A helical minibinder on an archaeal WYL domain-containing protein

The surface covered by the binder was a largely helical patch on a WYL domain-containing protein from a Candidatus Woesearchaeota archaeon. Aliphatic and aromatic side chains lay there among charged groups and the exposed backbone of neighboring loops. The binder had 63 residues in three helices.

Target sequence: MIEDFIVQPQKMVLYCFSTEHLQKKDKVRFYYALKGRDGKTGIVKLAKIQHIGKGVLLVPYMYDEDVTQFFRVWNLNYKRQKVIVDEETDMVRKP

Starting binder sequence: SDRRLAIKALLIVSEVLAGRLRSKSEEEIKNMFDEIIKEVKTPEAKKIIEELKRLAIEEYRAQ

Predicted complex (target, then binder):
Amino acid sequence: MIEDFIVQPQKMVLYCFSTEHLQKKDKVRFYYALKGRDGKTGIVKLAKIQHIGKGVLLVPYMYDEDVTQFFRVWNLNYKRQKVIVDEETDMVRKP
Amino acid sequence: SDRRLAIKALLIVSEVLAGRLRSKSEEEIKNMFDEIIKEVKTPEAKKIIEELKRLAIEEYRAQ
């Protein structure tokens, strides 16, 4: 059946944010919180985020509120858009 | 879930790093993490959250 080939759309939230207003020390601390000092304890890893470009995150819908809280803690300027994604690989261009 | 608990712990670390928990004592911050750790089921998540606790306290003491 054709239905067996249809990938169920995945609900995601696209976040676009800026750190340009942050001082250098705060940018460093923010990126430690974003990525983790060891690459394992940051919000990107813990919330299964795809960091798809400078200032651009693709967040699973179930972690949307957590990421919103994270940005509010850092007083970041951001925009968010709920999206439907056929395949996450279409948003990530790295082999 | 343990993943959500780890995220909650990271949010506390972020608040400390951003200078937002200055009104709380060090012991109050430790207790926030200890309450999370009580609910953690896996050793992997516990290790992550304990590392996050250590980082938060280290930063708090440096303020």

The binder's first helix made most of the contacts, running from the target's L46, Y63 and D66 toward F70, V73 and W74. Its third helix met the target's T41, R37 and R29. All structures and outcomes here were computed, with each verdict coming from a model of the interface and none from an experiment. Every mutant was built from the baseline, the best design up to that point, and compared with it. Mutations always refer to the binder.

The mutant carrying E15R and E59L ranked far worse than the starting design. In the first helix, R15 rested against the target's V73 just as the glutamate had. In the third, E59 had formed a salt bridge with the target's R29, whereas leucine found no stable partner. Losing that charge pair was a plausible cause, although the reversed charge at position 15 could also have contributed.

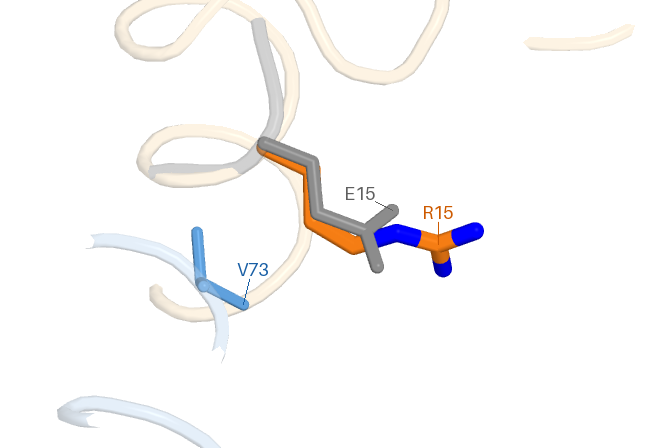
The binder's E15R mutation beside target V73, with the old side chain in gray, the new one in orange and the target in blue. Here and below, any dashes link polar atoms that lie close in one sampled model; a bond that most other predictions lack is treated as absent in the text.

L11P with A18M was predicted to be severely damaging. In the baseline's first helix, L11 lay against the target's Q69 and F70, and A18 against W74. The mutant could not be placed reliably on the target, so its contacts were unknown. Proline lacks the amide hydrogen needed for helical hydrogen bonding and may have distorted the helix, while methionine may have been too long for the space beside W74.

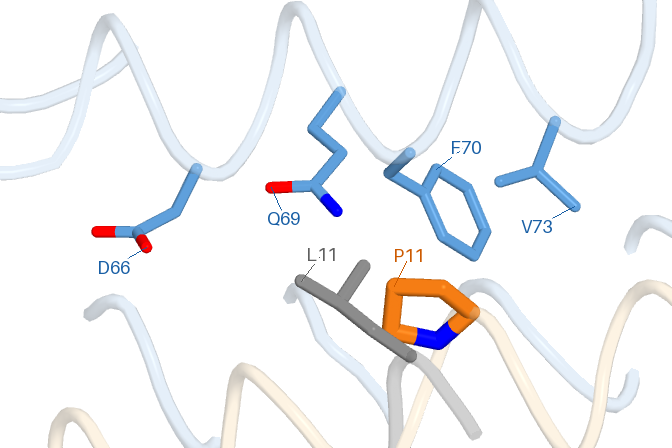
The binder's L11P mutation, shown with target D66, Q69, F70 and V73.

Combining I48G and E59L in the third helix was predicted to destabilize the complex greatly, and the model settled on no convincing arrangement. The binder's I48 had only grazed the target's T41, but glycine favors flexibility and could have loosened the binder's own fold. Leucine at position 59 again removed the charge that had paired with the target's R29.

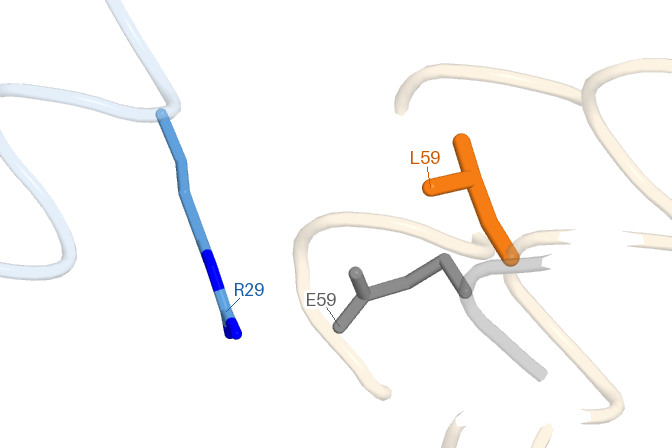
The binder's E59L mutation, shown with target R29.

Predicted affinity decreased sharply with R3L and L10I, both in the first helix. R3 had hydrogen-bonded to the backbone of the target's L46 and touched L46, K48 and Y63; leucine kept only Y63, though it removed a positive charge from beside K48. L10 had fitted against the target's G42, I43 and L46, while isoleucine, which branches closer to the backbone, reached only L46. Both positions thus lost contacts without losing hydrophobic character.

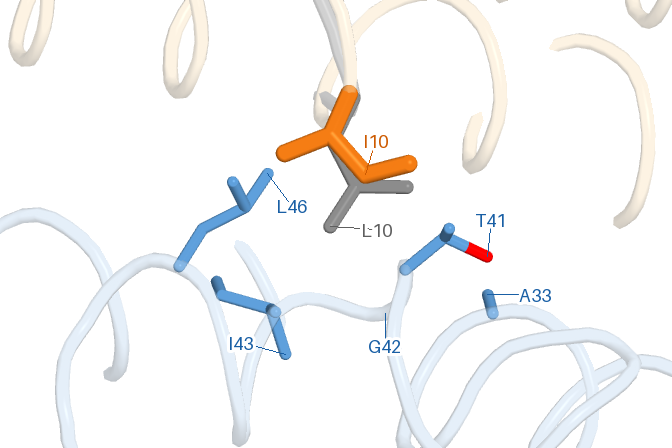
The binder's L10I mutation among target A33, T41, G42, I43 and L46.

The double methionine mutant, L10M and S14M, ranked much worse. M10 kept the target's L46 and reached A33 but gave up G42 and I43. M14, a turn along the helix, added the target's V73 to the F70 and W74 that serine had touched. Two long, flexible side chains may have crowded this face, offsetting their new contacts.

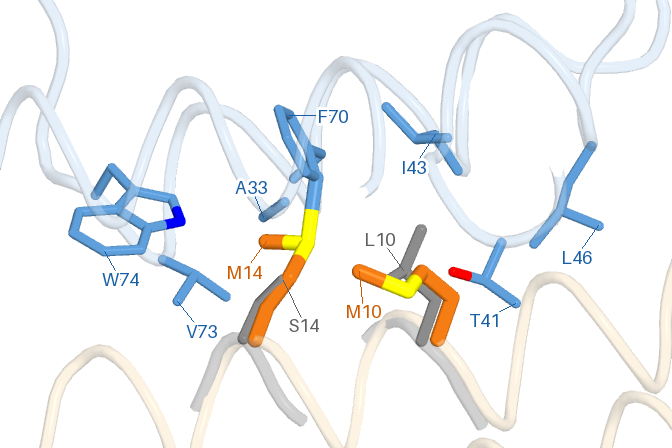
The binder's L10M and S14M mutations, with target residues including I43, L46, F70 and W74.

E15Y together with R20W was predicted to be highly damaging. Y15 stayed against the target's V73 and gained a hydrogen bond to Q69. In the loop after the first helix, W20 also touched V73 but lost arginine's hydrogen bond to its backbone, and the binder's S14 lost contact with the target's F70. The rigid rings may have fitted this edge poorly.

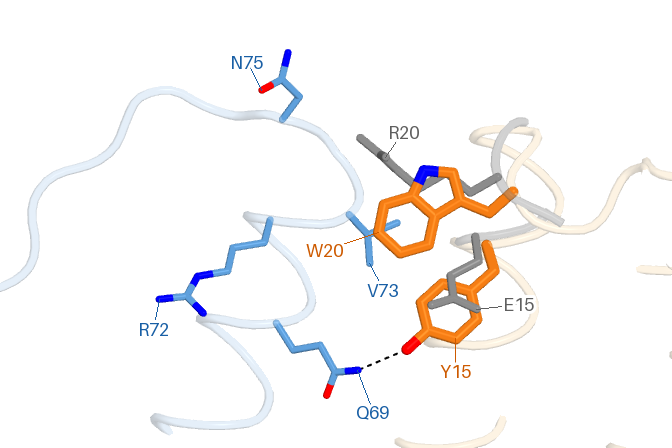
The binder's R20W and E15Y mutations near target Q69, R72, V73 and N75.

The pair E15Q and R20K was predicted to stabilize the complex. Q15 preserved the contact with the target's V73 while dropping a negative charge. K20 kept a hydrogen bond to the V73 backbone and added bonds to the target's N75 and the backbone of R72. Lysine's flexible chain and terminal amino group seemed suited to this cluster of acceptors, though neither mutation was tested alone. Both were carried into the new baseline.

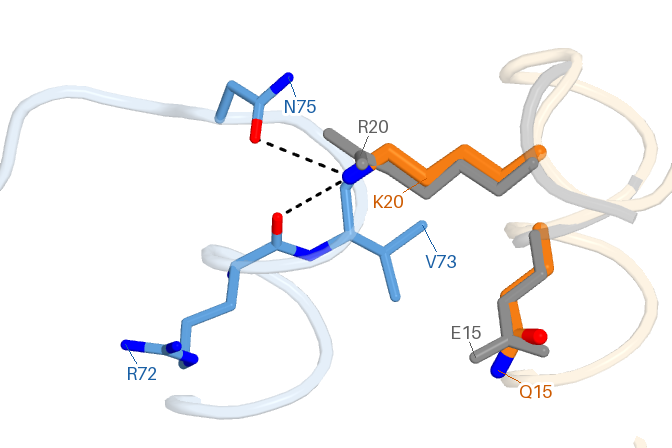
The binder's R20K and E15Q mutations near target R72, V73 and N75.

With Q15F and Q63A, predicted affinity decreased. Phenylalanine lay against the target's V73, as glutamine had, and gained no further partner. At the binder's tail, alanine lost the faint contact of Q63 with the target's R29. The binder's K20 also lost its hydrogen bond to the target's R72 backbone, but these small differences did not clearly explain the result.

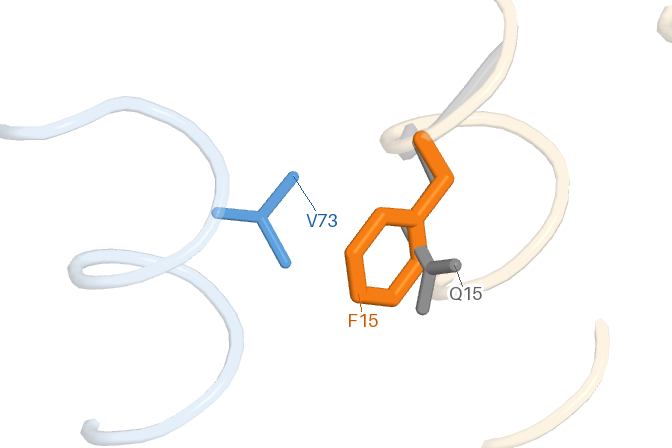
The binder's Q15F mutation beside target V73.

L10F combined with Q15K ranked worse than the baseline. F10 retained all of leucine's partners and extended to the target's A33, T41 and F70, while K15 remained on V73. Elsewhere, however, the binder's R3 and A6 lost their nonpolar contacts with the target's L46, and S14 lost W74. The larger ring may have gained its contacts by displacing the rest of the helix.

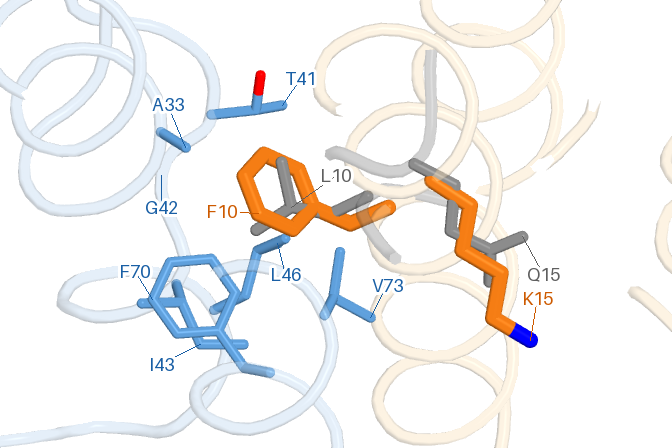
The binder's L10F and Q15K mutations, with target residues including I43, L46, F70 and V73.

R4L and L11A were together predicted to destabilize the complex severely, leaving no dependable model of it. Near the start of the first helix, R4 had paired with the target's D66, hydrogen-bonded to the M62 backbone and leaned on Y63. Leucine could supply neither polar interaction, and alanine at position 11 was probably too short to cover the target's Q69 and F70.

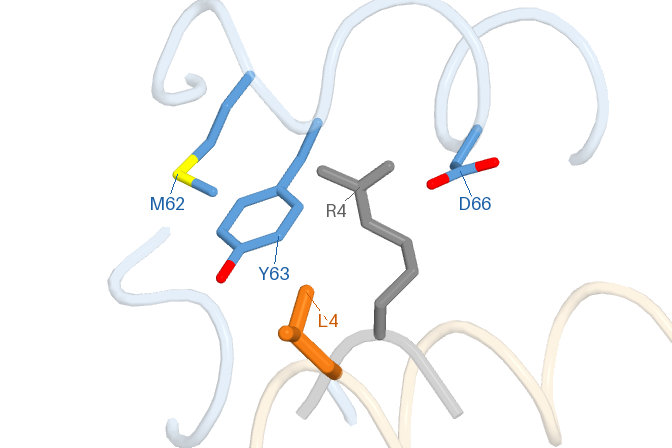
The binder's R4L mutation, shown with target M62, Y63 and D66.

Shortening two leucines, L10V and L11V, was predicted to be damaging. V10 touched only the target's I43, and V11 kept Q69 but lost F70. Farther along, the binder's K20 lost its hydrogen bonds to the target's R72, V73 and N75. Valine's shorter reach and lower helix propensity may have altered how the whole helix sat.

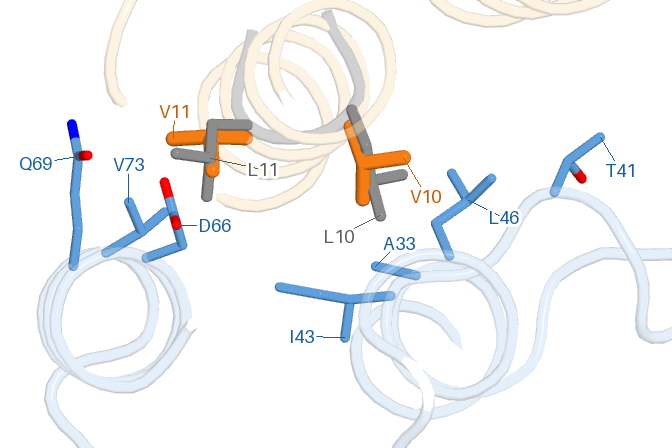
The binder's L10V and L11V mutations, with target residues including I43, L46 and Q69.

Predicted affinity increased with S14A and L52F. A14 kept the target's F70 but no longer touched W74; alanine is less polar than serine and more favorable in a helix. From the third helix, F52 kept leucine's contact with the target's T41 and extended to L46. Either mutation could have supplied the gain, which came despite the binder's K20 losing its bonds to the target's R72 and N75. This mutant became the baseline.

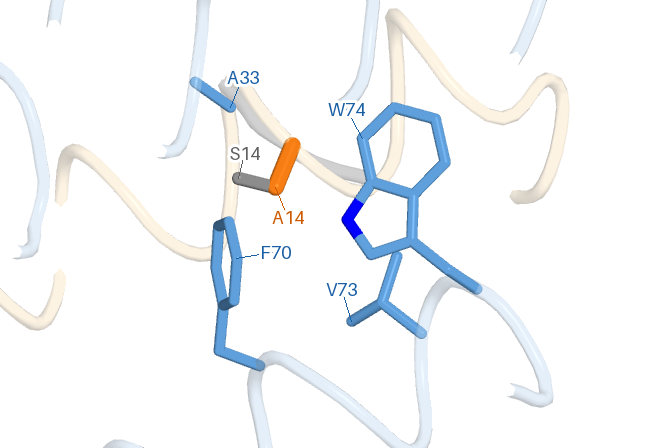
The binder's S14A mutation among target A33, F70, V73 and W74.

T42S and P43E were predicted to be tolerated, with essentially no change in rank. These binder positions, where a loop entered the third helix, made no lasting contact with the target before or after mutation, which probably explained the indifference. The baseline was kept.

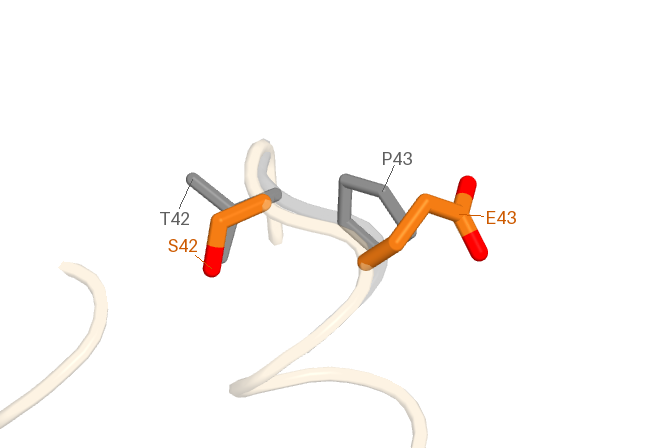
The binder's T42S and P43E mutations, with no target residue close enough to draw.

The mutant with D34N in the second helix and Y60K in the third ranked about level with the baseline and was not adopted. Neither the old nor the new side chains engaged the target consistently, so their changes in charge appeared to matter little.

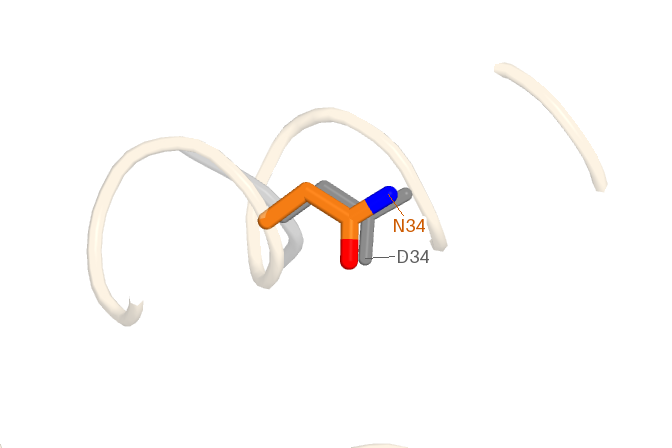
The binder's D34N mutation, with no target residue close enough to draw.

Introducing two arginines, A18R and F52R, was predicted to destabilize the complex. R18 kept the target's W74 and added a salt bridge to D26, along with side-chain contact and a backbone hydrogen bond at V73. R52 bonded to the target's T41 backbone but lost L46. The binder's L10 also exchanged the target's L46 for F70, and A14 lost F70. The new polar interactions, including one from the binder's R3 to the target's K45 backbone, apparently did not compensate for the disturbed nonpolar fit.

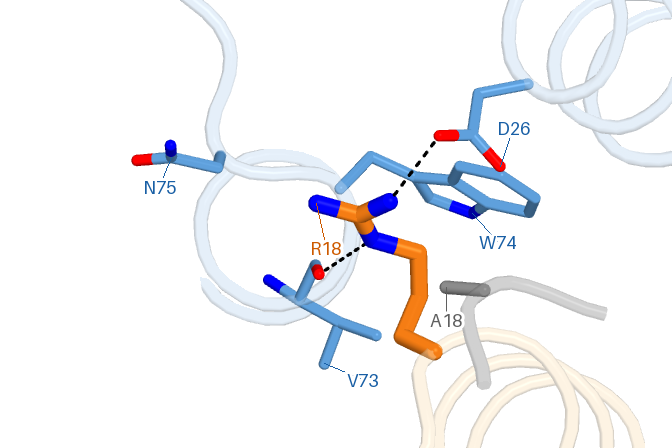
The binder's A18R mutation near target D26, V73, W74 and N75.

I7A with L55A ranked far worse and yielded no trustworthy placement. In the baseline, I7 nestled among the target's L46, A47, Y63 and D66, whereas L55 merely brushed R37. A cavity at position 7 was the likelier explanation, though L55 may also have supported the binder's fold.

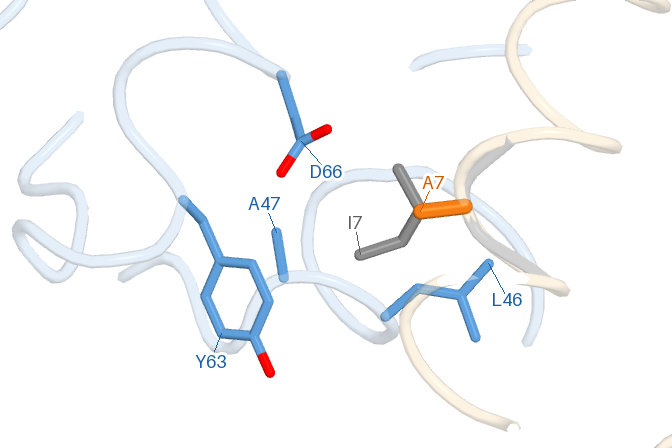
The binder's I7A mutation, laid onto the earlier design's pose, with target L46, A47, Y63 and D66.

R4E and L10R were predicted to be very damaging as a pair, and the binder's position again became uncertain. In the baseline's orientation, E4 would have faced the like charge of the target's D66, and R10 would have brought a charge against the nonpolar I43 and L46. Either mismatch could have been enough.

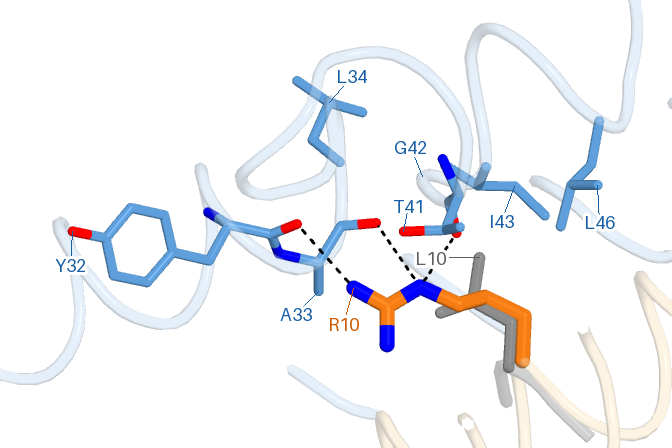
The binder's L10R mutation, with target residues including G42, I43 and L46.

L10Q paired with L55F lowered predicted affinity. Q10 hydrogen-bonded to the target's T41 backbone and kept L46, but left G42 and I43. F55 made no persistent target contact, while the binder's I7 picked up the target's I43. A hydrogen bond seemed a poor exchange for leucine's nonpolar fit.

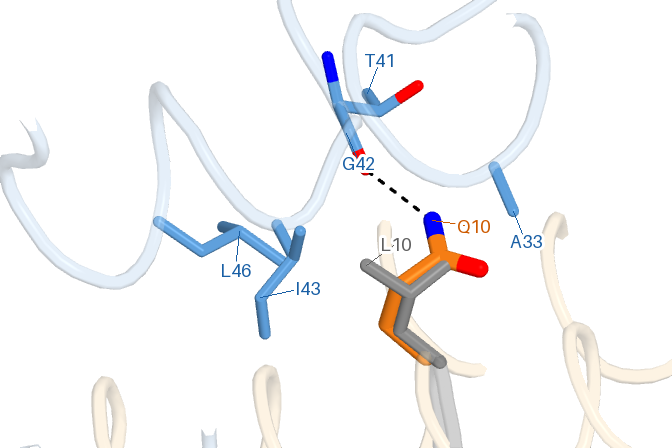
The binder's L10Q mutation among target A33, T41, G42, I43 and L46.

The R3H and L10N mutant ranked far below the baseline. Histidine lost arginine's hydrogen bond to the target's L46 backbone and only skimmed L46, K48 and Y63. N10, like Q10, bonded to the target's T41 backbone and kept L46 at the expense of G42 and I43. The backbone of the binder's L17 also lost a hydrogen bond to the target's R29, suggesting a disturbance along the helix.

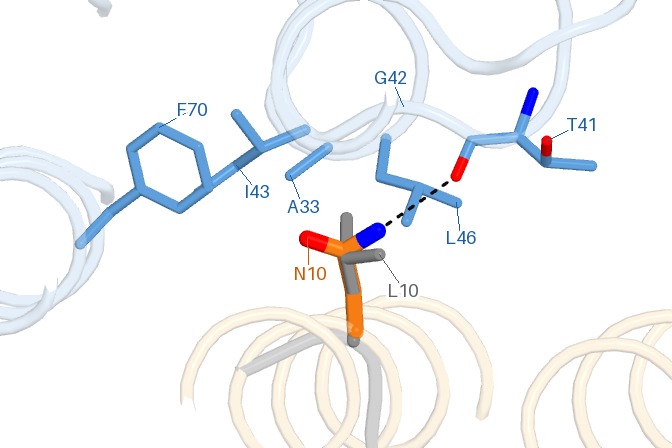
The binder's L10N mutation, with target residues including T41, G42, I43 and L46.

The best design overall carried S14A, E15Q, R20K and L52F. It ranked better than the start, and its interface was predicted with confidence.

Final binder sequence: SDRRLAIKALLIVAQVLAGKLRSKSEEEIKNMFDEIIKEVKTPEAKKIIEEFKRLAIEEYRAQ

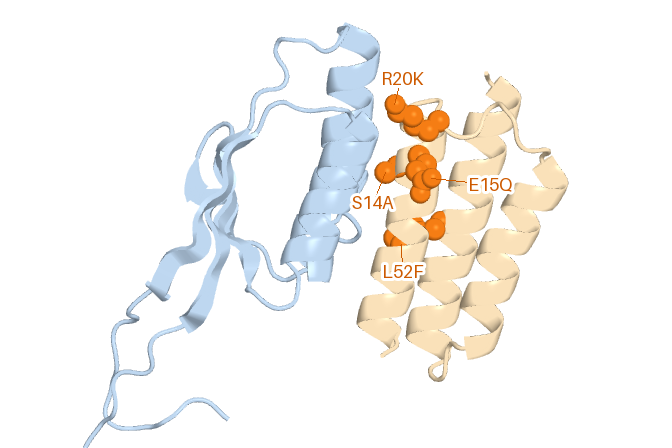
The final complex, with the target in pale blue, the binder in pale orange and the side chains that differ from the start as orange spheres.

Because mutations came in pairs, the preferences of single positions remained inferences. The predictions favored a closely fitted nonpolar face on the binder's first helix: I7 against the target's L46, A47 and Y63, L10 against G42, I43 and L46, and L11 against Q69 and F70. Every mutant that replaced L10 ranked worse, whether the substitute was smaller, larger, differently branched or polar. Small alanines at binder positions 14 and 18 suited the target's F70 and W74, with L17 also against W74, and an aromatic side chain at 52 spanned its T41 and L46.

Around that face, the predictions favored keeping the binder's R3 for the target's L46 backbone, R4 for D66 and the M62 backbone, and E59 for R29. Glutamine at binder position 15 and lysine at 20 suited the edge near the target's V73, although lysine's extra hydrogen bonds did not persist in the final model. They argued against aromatic rings at that edge, proline or glycine within the contacting helices, and new polar contacts gained at the cost of the nonpolar fit.